The target was a DNA-binding helix-turn-helix protein from Lactobacillus.

Target sequence: MKTETETEKMLDELTKDDPKLKEYAEQYSRQLDASVAVTKLRKKEGLSQQDLADKVNVSKSTIARIENGTMNPTLKMLDKIGMAVGKHLLISYN

Starting binder sequence: MSRRERRRPQLVQALFMVLRAELVGEDLDDEAYEFIKSFLEEEFPGIDVSGLTKSVDEARSALREAVDELLA

Predicted structure:
């Protein structure tokens, strides 16, 4: 069963009658998917941003920018991040 | 784009900053906090954000007031 959070409800309220704004919100939501996935993976593995950066062999700044959504990582980078912690990248369309 | 039309995209952006923090289980980072506080002070002066912290719950509540005002 899906349950919308209050934040998601507000986004729906703002966008339901404004197609341009809805498109903007959907694009922004997709840009954050990688951010959230990398952050959750790192935290689940008990790693600091520096720890993950060391394992992937990139700067801490690179990990931080992926996680806060200011850098859009390539599929190769996402795969590299997963392999560094023994996980395989899985991609699906819903 | 008018000043009023810019408020809606900025409000969407603020809500996604809160949503990200909710999904990862963290307080707001410095950039999200500064964006939200500055945005609300400038565009919704009737909303009191003087006590706003990096708490996701507090930001969500303040943004609810802004959404309700905008859609009224």
């Amino acid at each position: 069963m899906k349950t919308e959070t209050e934040t998601e409800k507000m986004l729906d309220e703002l966008t339901k009658d404004d197609p341009k704004l809805k498109e903007y919100a959907e694009q922004y939501s997709r840009q954050l998917d990688a951010s959230v996935a990398v952050t959750k993976l790192r935290k689940k593995e008990g790693l600091s941003q520096q720890d993950l950066a060391d394992k992937v062999n990139v700067s801490k700044s690179t990990i931080a920018r992926i996680e806060n959504g200011t850098m859009n990582p390539t599929l190769k980078m996402l795969d590299k991040i997963g392999m560094a912690v023994g996980k395989h990248l899985l991609i699906s369309y819903n | 784009m008018s000043r009023r039309e810019r408020r809606r995209p900025q409000l969407v952006q603020a809500l996604f900053m809160v949503l990200r923090a909710e999904l990862v289980g963290e307080d707001l980072d410095d950039e999200a906090y500064e964006f939200i506080k500055s945005f609300l002070e400038e565009e919704f002066p009737g909303i009191d954000v003087s006590g706003l912290t990096k708490s996701v719950d507090e930001a969500r509540s303040a943004l609810r007031e802004a959404v309700d005002e905008l859609l009224a």

All structures and effects described here were computed, and none was confirmed by experiment.

Round 1 swapped Pro9Ser in binder helix 1 and Arg60Glu in helix 3, where the old residues touched target Leu21 and Glu6, respectively. The pair produced no clear shift in predicted binding, and the starting design remained the parent sequence. Ser9 lay against target Tyr24, while Glu60 kept the Glu6 contact and hydrogen-bonded to target Thr7, perhaps offsetting the cost of neighboring negative charges.

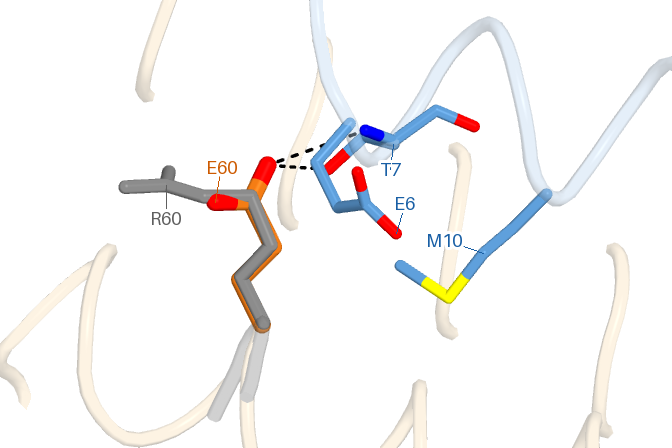
Arg60Glu near target Glu6, Thr7 and Met10, with the old side chain gray, the new one orange and target residues blue. Throughout, dashed lines are the polar contacts of just the one model drawn; the text counts only contacts that most of the models share.

Round 2 introduced Gly25Gln and Glu26Asn in the loop after helix 1. Gly25 had grazed target Lys43, and Glu26 had formed a salt bridge with it. Predicted affinity stayed level, and the parent sequence was kept. Gln25 remained peripheral and Asn26 hydrogen-bonded to Lys43, suggesting that a neutral polar partner could suffice.

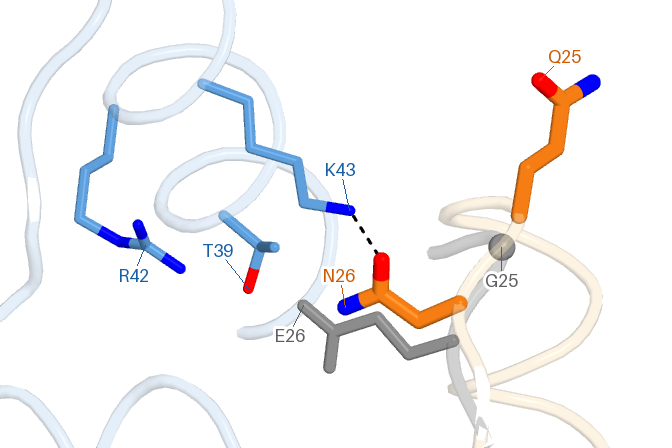
Gly25Gln and Glu26Asn near target Thr39, Arg42 and Lys43.

Round 3 paired Val12Phe with Glu22Asp in helix 1. Val12 had nestled among target Leu11, Leu21, Tyr24 and Ala25, and Glu22 had hydrogen-bonded to target Thr7. The modelled complex was less stable, and both swaps were dropped. Phe12 reached target Leu14 and Thr15 but left Ala25, and the shorter Asp22 lost the hydrogen bond. The ring may have been too bulky, although either swap could have contributed.

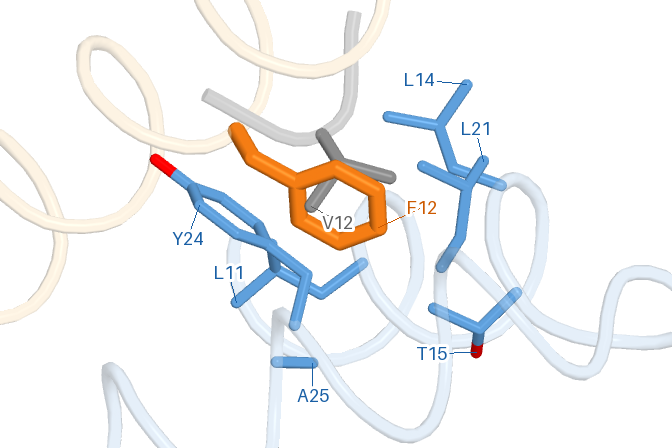
Val12Phe among target Leu11, Leu14, Thr15, Leu21, Tyr24 and Ala25.

Round 4 tested Leu15Val and Val24Trp in helix 1. Leu15 had contacted target Thr7, Met10 and Leu11; Val24 had rested on target Val36 and Thr39, its backbone hydrogen-bonding to Lys43. Predicted binding declined sharply, and the variant was discarded. Val15 kept the same partners, whereas Trp24 touched Thr39 and Lys40 but lost Val36 and the backbone bond. Crowding by tryptophan and looser packing by valine were both plausible causes.

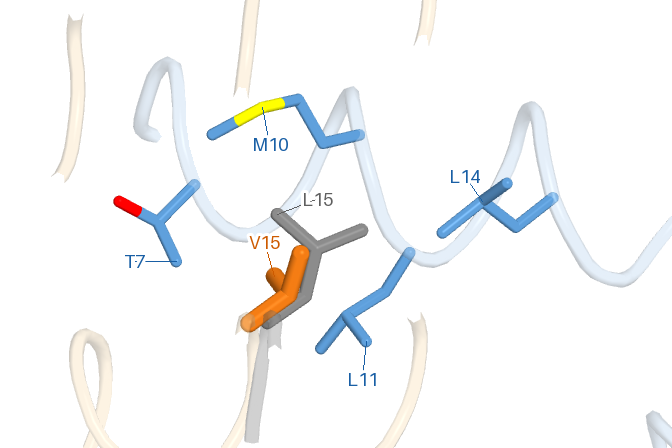
Leu15Val beside target Thr7, Met10, Leu11 and Leu14.

Round 5 combined Pro9Leu with Arg64Trp. Pro9 had touched target Leu21, while Arg64, in helix 3, had lain against target Met10 and formed salt bridges with Glu6 and Glu13. Computed affinity matched that of the parent sequence, which was retained. Leu9 added target Tyr24 and Trp64 kept only Met10, so the salt bridges were either dispensable or compensated for.

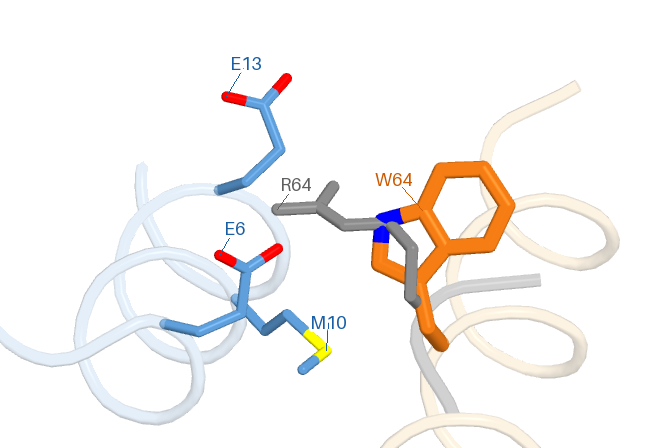
Arg64Trp near target Glu6, Met10 and Glu13.

Round 6 made Val24Gly and Glu26Asn, replacing the valine on target Val36 and Thr39 and the glutamate paired with target Lys43. The complex was predicted to be less stable, and neither swap was kept. Both positions lost steady contact, and binder Arg20 lost its hydrogen bonds to target Thr39 and Glu67. Since Asn26 had been tolerated in round 2, the likelier cause was glycine, which offers no side chain for packing and can loosen a helix.

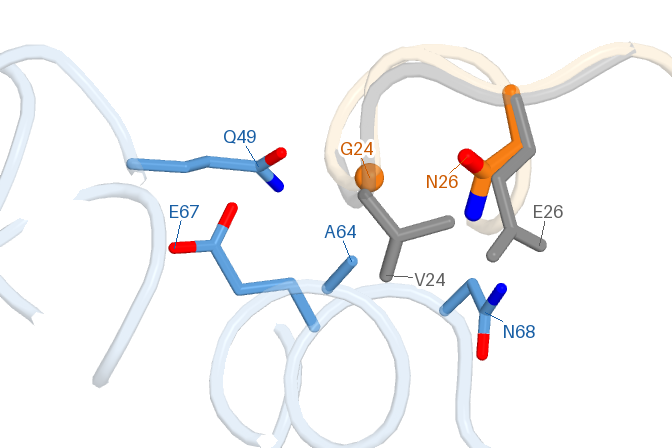
Val24Gly and Glu26Asn, with the old binder overlaid on the new pose and target Gln49, Ala64, Glu67 and Asn68 drawn.

Round 7 introduced Leu11Met and Val18Ala in helix 1, where Leu11 had met target Leu14 and Val18 had only brushed target Thr7. Predicted binding hardly moved, so the parent sequence stood. Met11 preserved the hydrophobic contact, and Ala18 made no steady contact but apparently had little to lose.

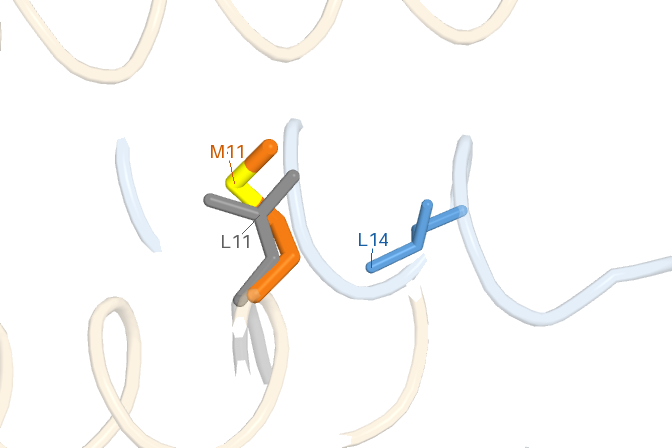
Leu11Met beside target Leu14.

Round 8 applied Val12Ser and Val24Ala to the valines seated in the target's Leu11/Leu21/Tyr24/Ala25 patch and on its Val36 and Thr39. Modelled affinity fell far below that of the parent sequence, and the pair was rejected. Ser12 only skimmed the nearby leucines, while Ala24 kept Thr39 alone. Both sites probably needed more nonpolar bulk, though their shares of the loss could not be separated.

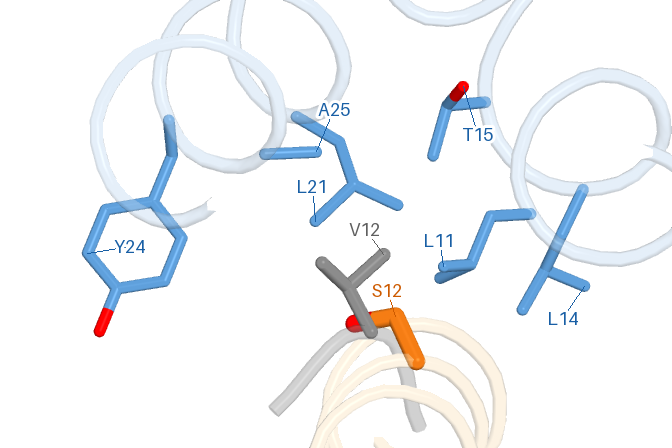
Val12Ser among target Leu11, Leu14, Thr15, Leu21, Tyr24 and Ala25.

Round 9 swapped Tyr33Arg and Glu34Arg in helix 2, where neither original residue had steady target contact. The computed complex was about as stable as before, and the swaps were not adopted. The arginines also stayed clear of the target, which presumably explained why the added charge mattered little.

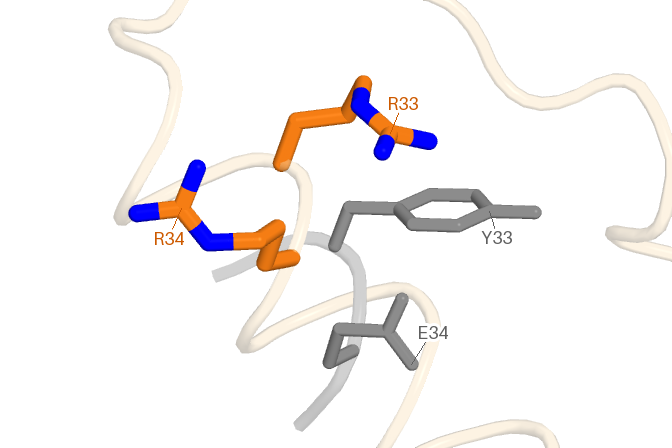
Tyr33Arg and Glu34Arg, with no target residue close enough to draw.

Round 10 paired Arg20Lys in helix 1 with Asp29Trp in the following loop. Arg20 had touched target Leu32, Glu67 and Asn68 and hydrogen-bonded to Thr39 and the Glu67 backbone; Asp29 had grazed target Asn68. Predicted binding weakened, and the parent sequence was kept. Lys20 retained those bonds and added one to target Ser35 but no longer packed against Glu67 or Asn68, and Trp29 found no steady partner. Weaker coverage around Asn68, from either swap, may have been responsible.

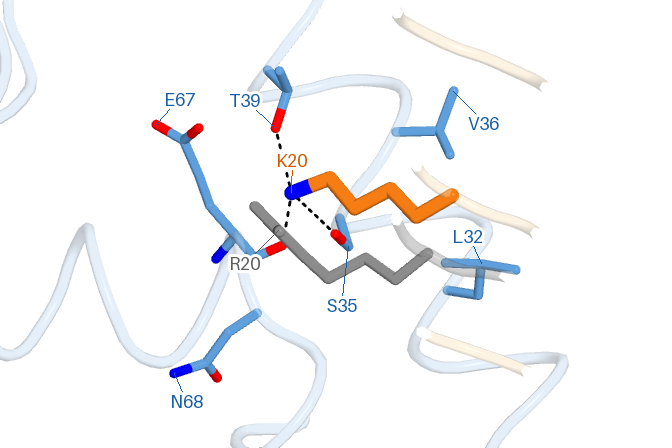
Arg20Lys among target Leu32, Ser35, Val36, Thr39, Glu67 and Asn68.

Round 11 tested Glu22Ser and Arg64Asn, at the sites of the hydrogen bond to target Thr7 and the salt bridges to target Glu6 and Glu13. Expected affinity was essentially unchanged, and neither swap was carried forward. Ser22 touched target Thr3 and hydrogen-bonded to Glu4, while Asn64 kept only target Met10. As in round 5, the salt bridges appeared replaceable.

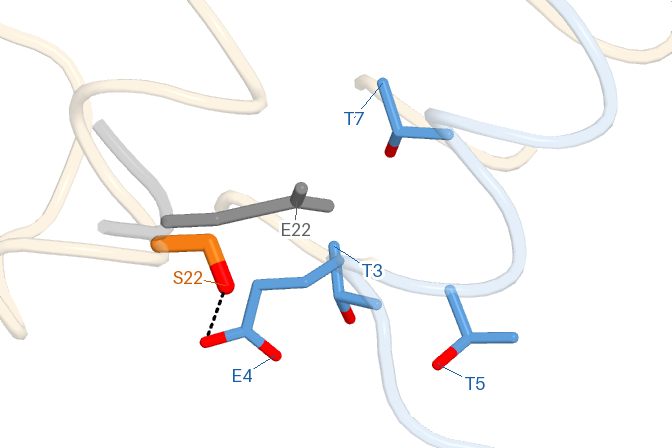
Glu22Ser near target Thr3, Glu4, Thr5 and Thr7.

Round 12 combined Leu23Asn in helix 1 with Leu71Met in helix 3. Leu23 had leaned on target Val36, and Leu71 on target Glu13 and Leu14. Modelled stability was similar, leaving the parent sequence in place. Asn23 still touched Val36 and Met71 still touched Leu14, suggesting that neither site strictly required leucine.

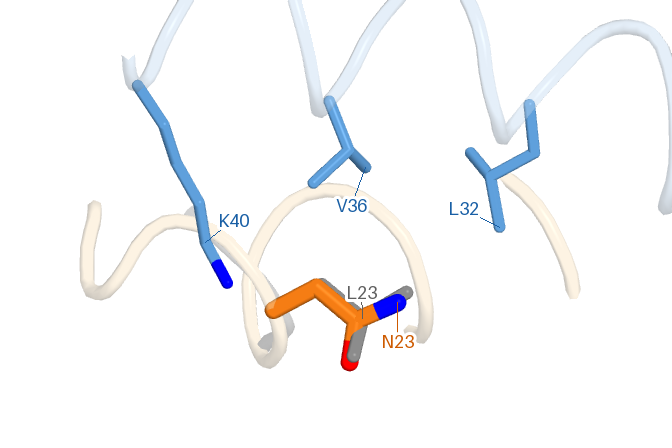
Leu23Asn near target Leu32, Val36 and Lys40.

Round 13 made Val24His and Arg60Ser, replacing residues that contacted target Val36, Thr39 and Lys43, and target Glu6, respectively. Predicted binding declined, and the variant was set aside. His24 kept Val36 and Thr39 but lost the backbone bond to Lys43, as had every replacement at this position, and Ser60 made only glancing contacts. Because position 60 had tolerated glutamate, a poor fit of histidine seemed the likelier cause.

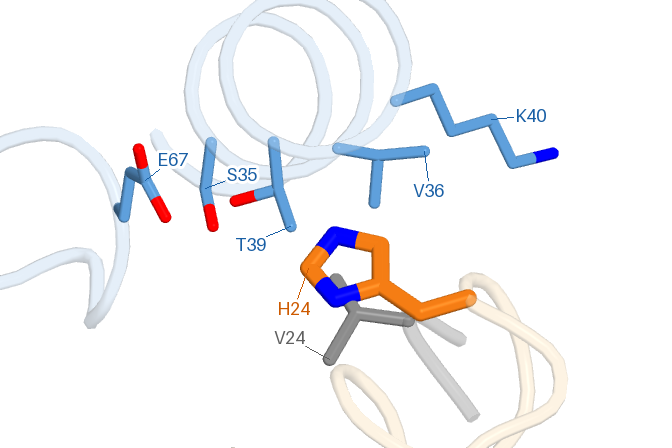
Val24His among target Ser35, Val36, Thr39, Lys40 and Glu67.

Round 14 introduced Gln13Glu and Leu23Arg in helix 1, where the old residues had rested on target Tyr28 and Val36, respectively. Predicted affinity improved, and this variant became the parent sequence. Glu13 of the binder packed against and hydrogen-bonded to target Tyr24 and Tyr28. Arg23 kept Val36, added target Leu32, formed salt bridges with target Glu8 and Asp33, and bonded through its backbone to target Lys40. Carboxylates pair well with tyrosine hydroxyls, and arginine can cross a nonpolar surface to reach acidic groups, so either swap may have helped.

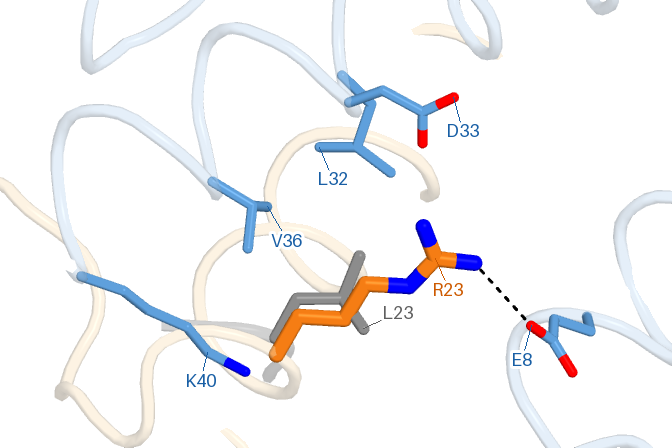
Leu23Arg among target Glu8, Leu32, Asp33, Val36 and Lys40.

Round 15 added Pro9Arg and, in helix 2, Ala32Asn. In the new parent sequence, Pro9 touched target Leu21 and Tyr24, and Ala32 had no steady partner. The modelled complex was more stable, and both swaps were carried forward. Arg9 kept only Tyr24, while Asn32 packed against target Asn68 and hydrogen-bonded to its backbone; binder Asp29 also gained a bond to Asn68. This polar cluster plausibly explained the gain, although Arg9 was not tested alone.

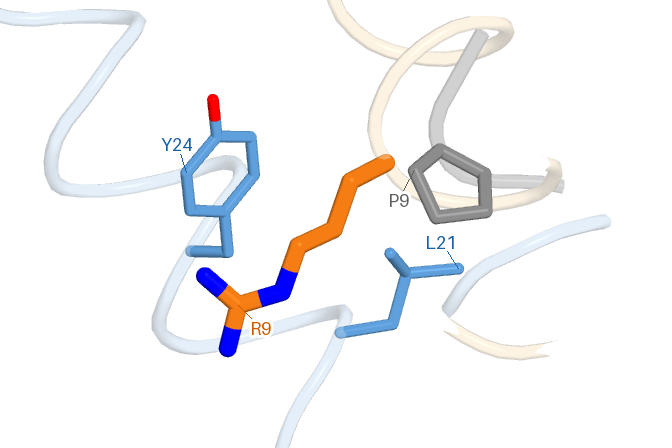
Pro9Arg beside target Leu21 and Tyr24.

Round 16 tested Asp29Thr and Val67Leu. Asp29 had hydrogen-bonded to target Asn68, and Val67, in helix 3, had contacted target Met10 and Leu14. No clear change in binding was predicted, and the parent sequence was retained. Thr29 preserved the bond, and Leu67 added target Glu13 while binder Leu71 lost target Leu14, suggesting a redistribution of packing with little net benefit.

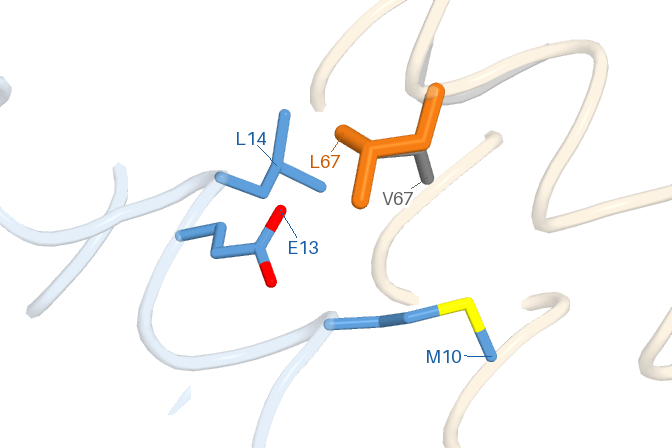
Val67Leu beside target Met10, Glu13 and Leu14.

Round 17 paired Arg9Val with Phe16Ile in helix 1. Arg9 had touched target Tyr24, and Phe16 had lain among target Leu11, Ala25, Tyr28, Ser29 and Leu32. Computed affinity diminished, and both swaps were dropped. The new residues kept the same partners, so their contacts did not explain the decline. Binder Leu19 lost target Glu8 and Leu32, however, hinting that the aromatic ring had helped seat the helix.

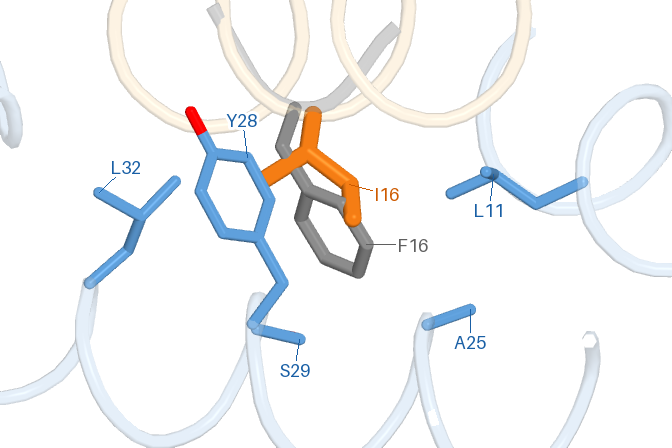
Phe16Ile among target Leu11, Ala25, Tyr28, Ser29 and Leu32.

The best design came from round 15 and carried Pro9Arg, Gln13Glu, Leu23Arg and Ala32Asn. It had a confidently modelled interface and was predicted to bind far better than the starting design.

Final binder sequence: MSRRERRRRQLVEALFMVLRAERVGEDLDDENYEFIKSFLEEEFPGIDVSGLTKSVDEARSALREAVDELLA

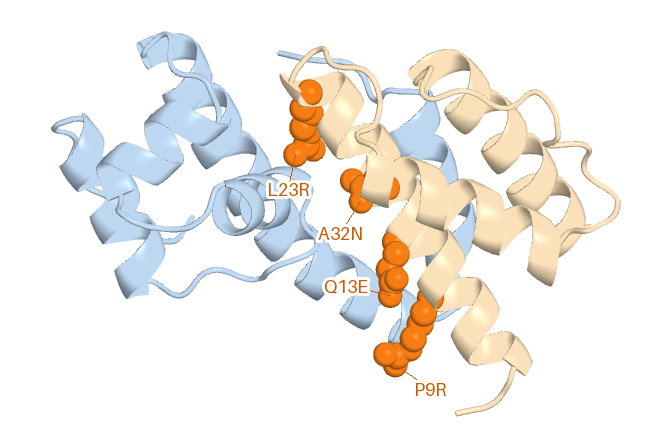
The final complex, with the target pale blue, the binder pale orange and side chains that differ from the start shown as orange spheres.

Overall, the predictions favored a closely fitted nonpolar face on binder helix 1: Val12 against target Leu11, Leu21, Tyr24 and Ala25; Leu15 against target Met10 and Leu11; Phe16 between target Leu11 and Tyr28; and Val24 on target Val36 and Thr39. Around this face, they favored an acid at binder position 13 for the target's tyrosines, arginine at 20 for target Thr39 and Glu67, arginine at 23 for target Glu8 and Asp33, and small polar residues at 29 and 32 for target Asn68. Helix 3 covered target Met10 and Leu14 but tolerated varied side chains, as did position 9. Although swaps were only tested in pairs, the predictions argued against enlarging or shrinking Val12 and Val24, and more tentatively against shortening Leu15, removing the ring of Phe16 or putting lysine at 20 with tryptophan at 29.